Side-chain changes in a minibinder against an actinomycete helix-turn-helix protein

The starting design is a 63-residue minibinder that lays two helices against a helix-turn-helix domain-containing protein from Actinomycetes. All structures and binding outcomes are computed, and none is measured.

Target: MSHARWKTLRERKLAEGYTEPDDVTETRREIRLSMALAKAVYDRRTELGLTQADLAERAGLTQAKISRIEGSDTVPTLPLLAKLADALDATLNIALDADDTRVNFTSHHTDAA

Starting design: MSHRERLREFLKKARSKQLEKLKKRYEEKLAAGEDPEETLEEYLENVKPAKEFFDDLEEEFIN

Modelled complex:
Amino acid sequence: MSHARWKTLRERKLAEGYTEPDDVTETRREIRLSMALAKAVYDRRTELGLTQADLAERAGLTQAKISRIEGSDTVPTLPLLAKLADALDATLNIALDADDTRVNFTSHHTDAA
Amino acid sequence: MSHRERLREFLKKARSKQLEKLKKRYEEKLAAGEDPEETLEEYLENVKPAKEFFDDLEEEFIN
């Protein structure tokens, strides 16, 4: 009985061009943003040869805060992101799109080939 | 714990947290007097992100 209802609901949704609830879409965007920031900070920090403690000192933050950011446990505020960009000697680039989120730190140095 | 292991742990927790958030939303609808057309299990299966979403994140940001 519940299996039949399940199948019927799925078939109806496909026929109607189902779109995801806003709550699901927003949750996916939050997860992706948190992951993208975590990777970007980790990559730039290790590129500079800094420990988490070194970055924390430069940014005026705690090491625990850096660890949470790099572990995707928190999404930093805009003021915090500004501190990170300064500490990482880079421009922070964030592109937010309906289907994509990109985050990277661009070095102030030009990489000569 | 390595950076990669921490991010995999985050993805596991994110799946669990999303499921709990959706369960809470379903329960709030019932408490508000709404009569949903589907069971909790059917609701969760329809609205949760596919496993493919989490696999794509792991590949892009961890692997």
């Amino acid at each position: 009985m519940s299996h039949a209802r399940w199948k019927t609901l799925r078939e109806r949704k496909l026929a109607e061009g189902y779109t995801e609830p806003d709550d699901v879409t927003e949750t996916r965007r939050e997860i992706r943003l948190s992951m993208a920031l975590a990777k970007a900070v980790y990559d730039r920090r290790t590129e500079l040869g800094l420990t988490q403690a070194d970055l924390a000192e430069r940014a005026g933050l705690t090491q625990a805060k850096i660890s949470r950011i790099e572990g995707s446990d928190t999404v930093p505020t805009l003021p915090l992101l500004a501190k990170l960009a300064d500490a990482l000697d880079a421009t922070l680039n964030i592109a937010l799109d309906a289907d994509d989120t990109r985050v990277n730190f661009t070095s102030h140095h030009t990489d000569a080939a | 714990m390595s950076h990669r292991e921490r991010l995999r742990e985050f993805l596991k927790k994110a799946r669990s947290k999303q499921l709990e958030k959706l369960k809470k939303r379903y329960e709030e609808k019932l408490a508000a007097g709404e009569d949903p057309e589907e069971t909790l299990e059917e609701y969760l299966e329809n609205v949760k992100p596919a496993k493919e979403f989490f696999d794509d994140l792991e590949e892009e940001f961890i692997n």

Binder residues L7, F10, L11 and A14 in helix 1, and F53, F54, F61 and I62 in helix 2, cover a nonpolar patch around target I31 and M35. At its margins, binder H3 rests on target Y42, while binder R6 and E60 form salt bridges with target D73 and R32, respectively. Each trial modifies the working design, meaning the best so far. Residues belong to the binder unless labelled as the target's.

Trial 1 assesses L7N/K21N/L57E, and the variant is predicted to bind far less strongly than the starting design. L7 packs against target M35 and G71, L57 lies along target R32, and K21 only grazes the target. The variant has no reliable pose. Making both leucines polar plausibly weakens the nonpolar face, although the individual effects cannot be separated.

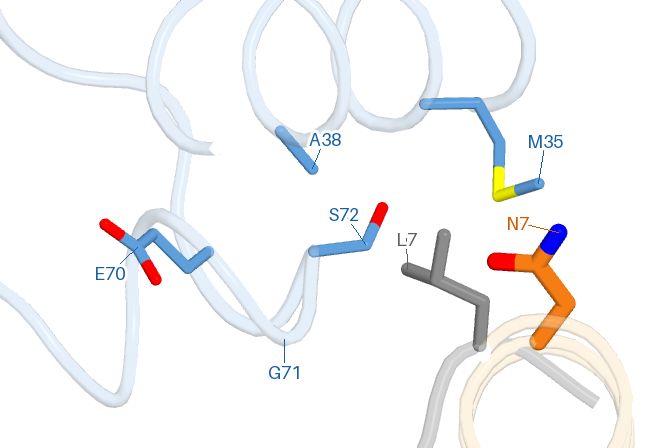
L7N laid onto the earlier pose near target M35 and G71, with the old side chain gray, the new one orange and target residues blue. These views use one predicted model apiece and draw its polar contacts as dashes; some don't hold up in repeat predictions, and the text doesn't count them.

In trial 2, the R6N/E42R/F54N variant is expected to bind much worse. R6 hydrogen-bonds to target S67 as well as pairing with target D73, F54 covers target I31, and E42 in helix 2 makes no lasting contact. No dependable pose emerges. Asparagine offers neither arginine's reach and charge nor phenylalanine's nonpolar surface, so either replacement could be responsible.

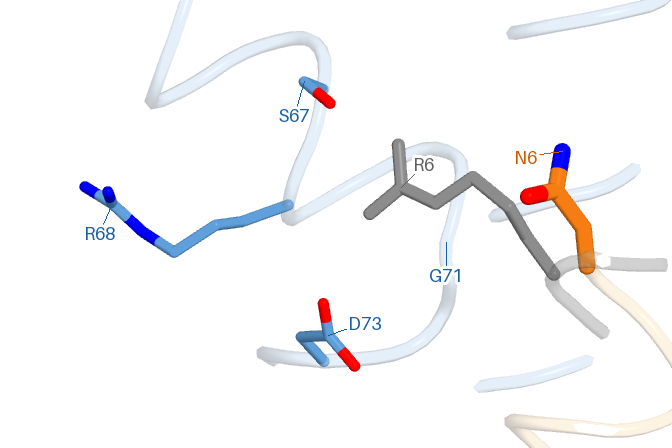
R6N laid onto the earlier pose near target S67 and D73.

Introduced in trial 3, F10N/N46I produces a large loss in predicted binding. F10 packs against target I31, M35 and S72, and N46 in helix 2 touches target K13. The changes remove a ring from the central patch and put a branched nonpolar group beside a charged residue. With the variant's placement uncertain, it is unclear which matters more.

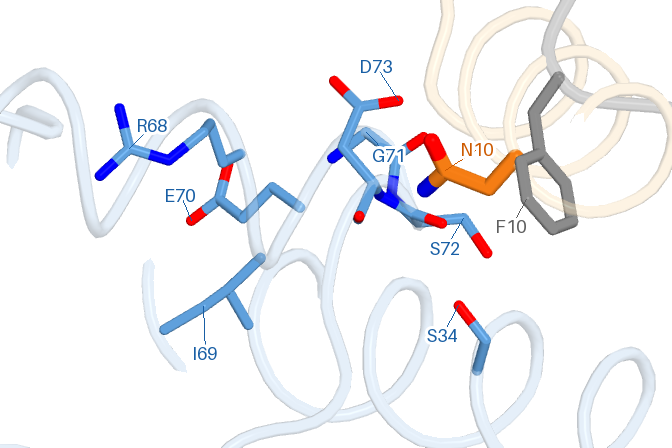
F10N laid onto the earlier pose near target S34, G71 and S72.

The outcome of L57R in trial 4 is a steep drop in modelled binding. The leucine packs against target R32, and the arginine variant finds no convincing pose. The likely cost is the loss of a compact nonpolar side chain, perhaps compounded by placing two positive charges together.

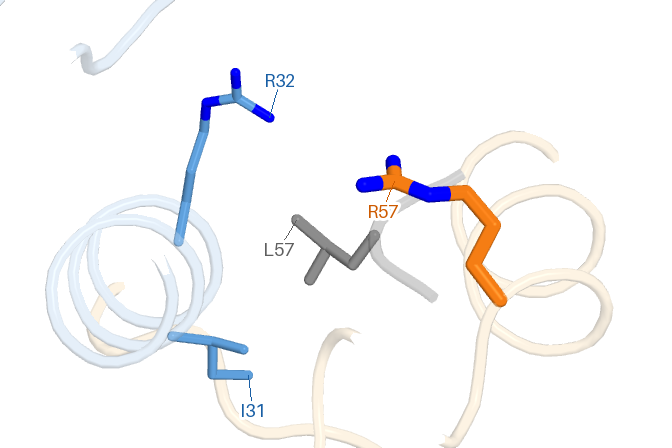
L57R laid onto the earlier pose beside target I31 and R32.

In trial 5 the binder carries L11F and falls far behind the working design in predicted binding. L11 rests on target M35, whereas the variant cannot be placed with confidence. Both side chains are nonpolar, which suggests that size and shape matter here and that a rigid ring fits poorly.

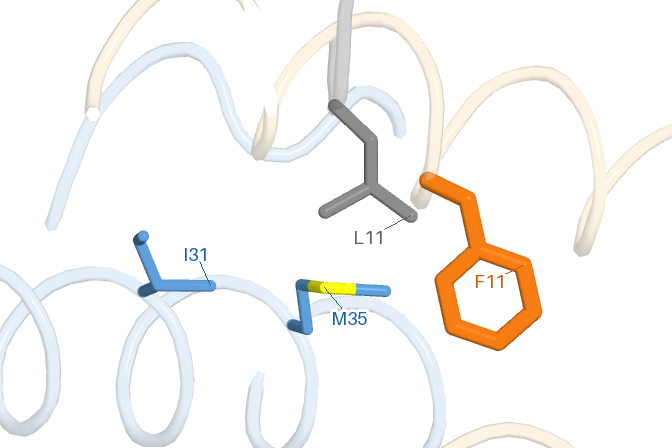
L11F beside target I31 and M35.

Trial 6 assesses R6S/R25D/L57E, and computed binding is much weaker. Serine is too short and uncharged to replace the salt bridge from R6 to target D73. Position 25 in helix 1 turns acidic near target D23, which it previously only brushes, and position 57 again loses its leucine. No reliable pose results, so a possible attraction between E57 and target R32 does not rescue this combination.

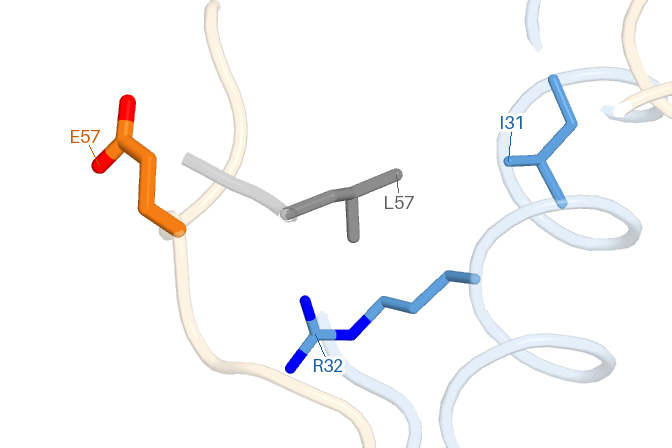
L57E laid onto the earlier pose beside target I31 and R32.

In trial 7, the R6E/L11Y/Y43F variant is expected to bind worse. Glutamate at position 6 would face the like charge of target D73, and tyrosine again puts a ring where leucine meets target M35. Y43 in helix 2 has no persistent target contact. The variant's pose is uncertain, so these explanations remain inferences.

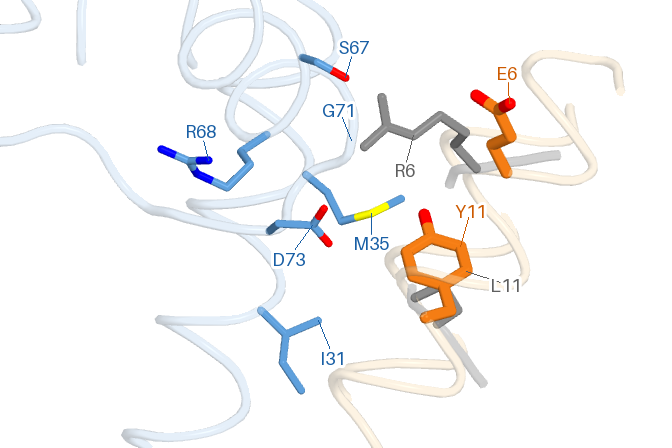
R6E and L11Y laid onto the earlier pose near target M35, S67 and D73.

Introduced in trial 8, E37K/F53W produces a gain in predicted binding. W53 keeps the phenylalanine's contacts with target R28 and I31 and also reaches target W6. The pose shifts, and Q18 gains a hydrogen bond to the backbone of target V24. Position 37 in helix 2 stays clear of the target, making the larger ring the more obvious contributor, though it is not tested alone. Both changes enter the working design.

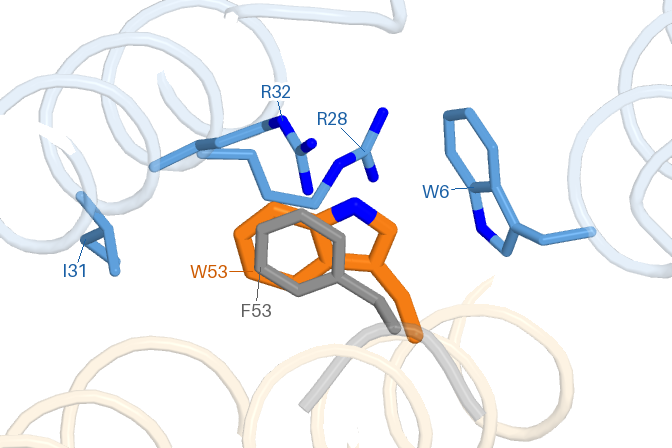
F53W among target W6, R28 and I31.

The outcome of L22Y/R25N/E45P in trial 9 is a large loss in modelled binding. In the shifted pose, L22 and R25 in helix 1 pack against target V24 and P21, while E45 lies at the fringe of target K13 and Y18. The variant has no trustworthy pose. Altered packing may contribute, as may the proline, which lacks a backbone amide hydrogen and could distort helix 2.

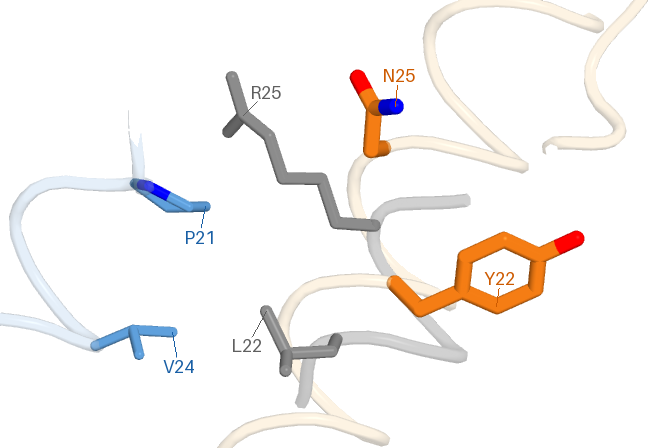
L22Y and R25N laid onto the earlier pose near target P21 and V24.

In trial 10 the binder carries R25Y/E60L and greatly underperforms the working design in predicted binding. Leucine cannot keep the salt bridge from E60 to target R32, and tyrosine replaces the flexible, charged arginine against target P21. No firm pose is found, and either change may account for the loss.

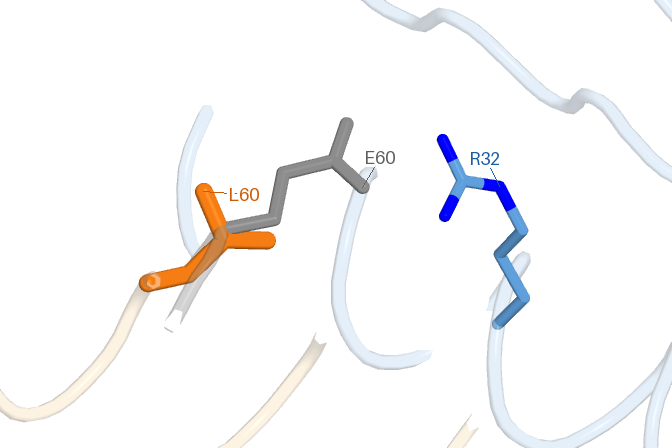
E60L laid onto the earlier pose beside target R32.

Trial 11 assesses L7M/A14Y/P49M, and the variant is predicted to bind more strongly. L7 touches only target G71 in the working design, whereas M7 also reaches target M35 and A38. Y14 retains alanine's contact with target I31 and adds target T27. In helix 2, M49 keeps proline's backbone hydrogen bond to target W6 and its packing on target L9, and extends across target W6, R10 and Y18. Elsewhere, D56 gains a salt bridge with target R5, and N46 bonds to the backbone of target T19. Longer side chains appear to fill unused space, and all three are carried forward.

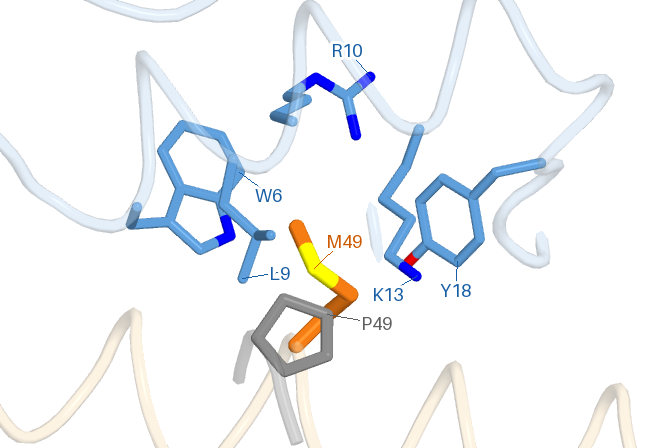
P49M among target W6, L9, R10 and Y18.

In trial 12, the K21L/L22V/F61K variant is expected to bind far worse. Leucine cannot make the hydrogen bond from K21 to target T27, and valine shortens the side chain resting on target P21 and V24. F61 in helix 2 spans target R32, M35, A36 and K39, so lysine replaces a broad ring with a positive charge between basic residues. That is a plausible liability, but no reliable pose confirms it.

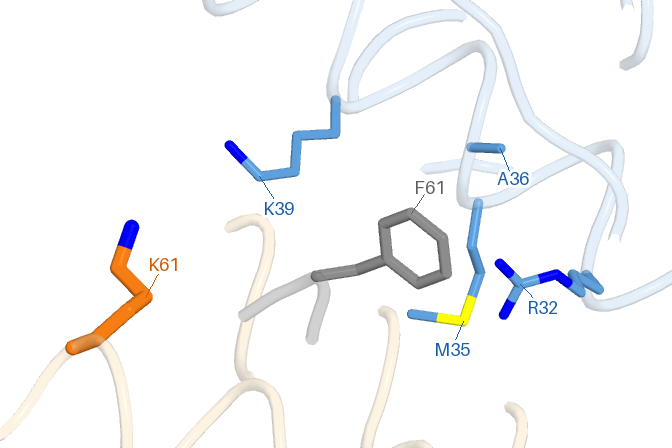
F61K laid onto the earlier pose among target R32, M35, A36 and K39.

Introduced in trial 13, L11G/E52R/F61L produces a large loss in computed binding, again without a dependable pose. Glycine removes the side chain covering target M35 and tends to destabilize helices. E52R turns a salt bridge with target R5 into a potential repulsion, and leucine offers less surface than F61. Any of these could contribute.

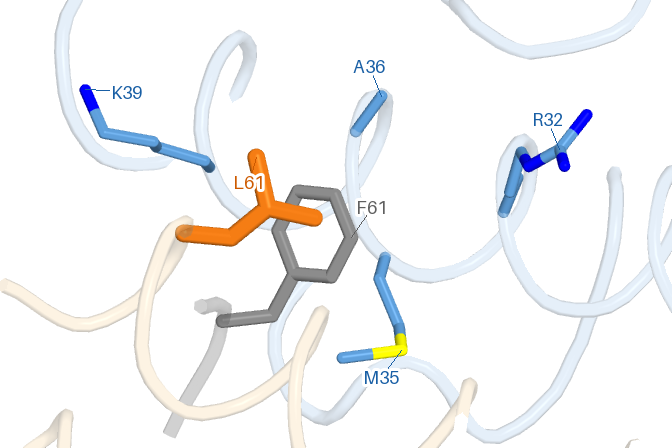
F61L among target R32, M35, A36 and K39.

The outcome of F10Q/N46Q/D56E in trial 14 is an improvement in predicted binding. Q10 keeps contact with target S72 but gives up target I31 and M35. Q46 retains a hydrogen bond to target Y18 and loses the one to target T19, while E56 exchanges its links to target R5 and W6 for packing on target T8. Elsewhere, Y14 leaves target T27 and bonds to the backbone of target S72, Q18 loses target V24, and H3 and K48 gain packing on target E70 and L9, respectively. This mixed exchange does not clearly explain the gain, but it shows that position 10 need not be aromatic in this setting. The variant becomes the working design.

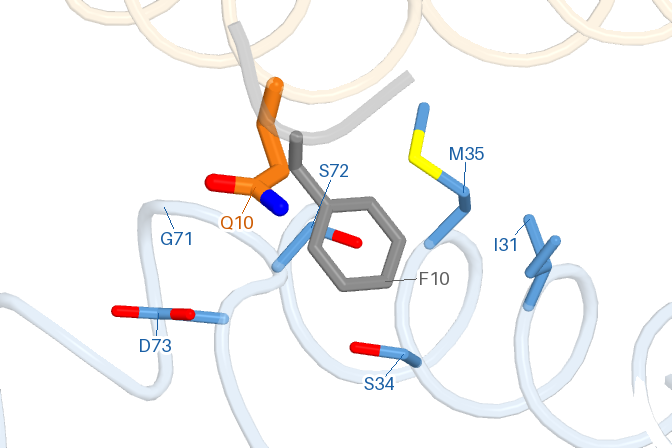
F10Q near target I31, M35 and S72.

In trial 15 the binder carries Q10M/E45K/W53F and roughly matches the working design in modelled binding. M10 touches target D73 instead of target S72, and K45 trades a salt bridge with target K13 for packing on target Y18. F53 contacts target W6 and R28, where tryptophan contacts target R28 and I31. Q18 gains hydrogen bonds while K21 and Q46 lose theirs. The effects may offset one another, and tryptophan appears dispensable in this combination. The changes are not kept.

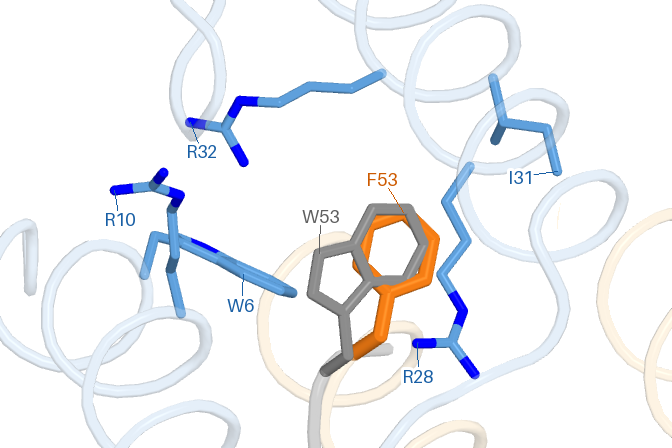
W53F among target W6, R28 and I31.

Trial 16 assesses Q46L/M49P/E52D, and predicted binding is far weaker. L46 packs against target Y18, E20 and P21 but cannot make glutamine's hydrogen bond. P49 loses methionine's hold on target L9, R10, K13 and Y18, and the shorter D52 no longer bonds to the backbone of target L9. Neighbouring E45 and K48 also lose contacts, suggesting that this stretch of helix 2 needs long side chains to stay engaged.

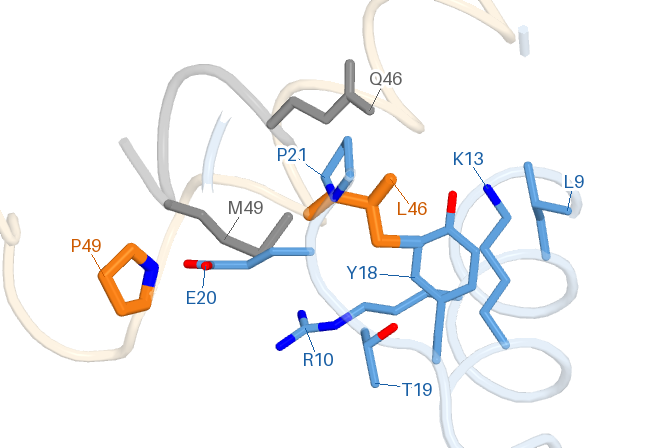
Q46L and M49P near target L9, K13, Y18 and P21.

In trial 17, the H3K variant is expected to bind much worse. H3, near the start of helix 1, packs against target Y42 and E70 and hydrogen-bonds to the latter's backbone. Lysine keeps only the contact with target Y42, and M7 slips off target A38. New hydrogen bonds from Q18 and E52 do not compensate. Histidine's compact, hydrogen-bonding ring seems to suit this site better than a flexible positive chain.

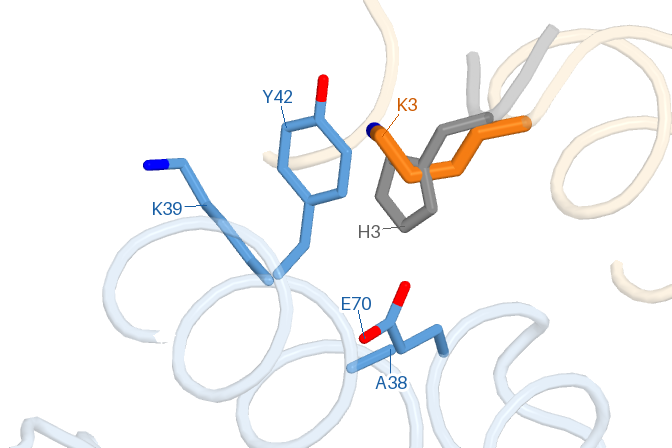
H3K near target A38, Y42 and E70.

Introduced in trial 18, Q18F produces a gain in predicted binding. The glutamine in helix 1 only skims target V24, T27 and R28, whereas phenylalanine packs against them, probably because a broad ring suits their nonpolar portions. Y14 gains a hydrogen bond to target S34, R25 forms a salt bridge with target D23, and K21 switches from hydrogen bonding to packing at target T27. The change is kept.

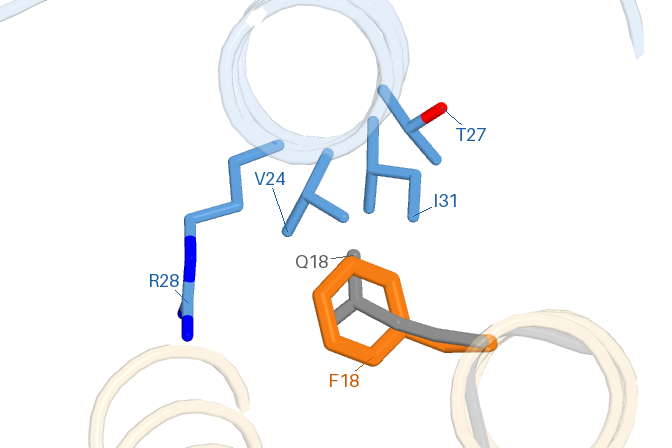
Q18F among target V24, T27 and R28.

The best design overall combines L7M/F10Q/A14Y/Q18F/E37K/N46Q/P49M/F53W/D56E. It has a confidently modelled interface and is predicted to bind far better than the starting design.

Final design: MSHRERMREQLKKYRSKFLEKLKKRYEEKLAAGEDPKETLEEYLEQVKMAKEWFDELEEEFIN

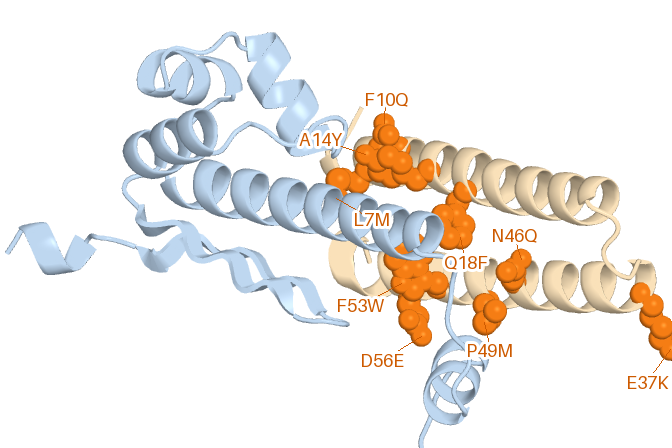
The final complex, with the target pale blue, the binder pale orange and side chains that differ from the start as orange spheres.

For this target, the predictions favor nonpolar coverage of target I31 and M35, with methionine at binder position 7, leucine at 11 and 57, and aromatic rings at 14, 53, 54 and 61. They favor extending that surface with phenylalanine at 18, against target V24, T27 and R28, and methionine at 49, against target L9, R10, K13 and Y18. Around the edge, they favor H3 at target Y42 and E70, R6 at target S67, Q46 at target Y18, and the salt bridges of K21 and R25 with target D23 and of E60 with target R32. Position 10 can accept glutamine or methionine.

The predictions argue against a ring at 11, a charge at 57, lysine at 3, and shortening the side chains at 49 and 52 together with a nonpolar residue at 46. Only L11F, L57R, H3K and Q18F are tested alone, so the other preferences rest on combined changes and modelled contacts.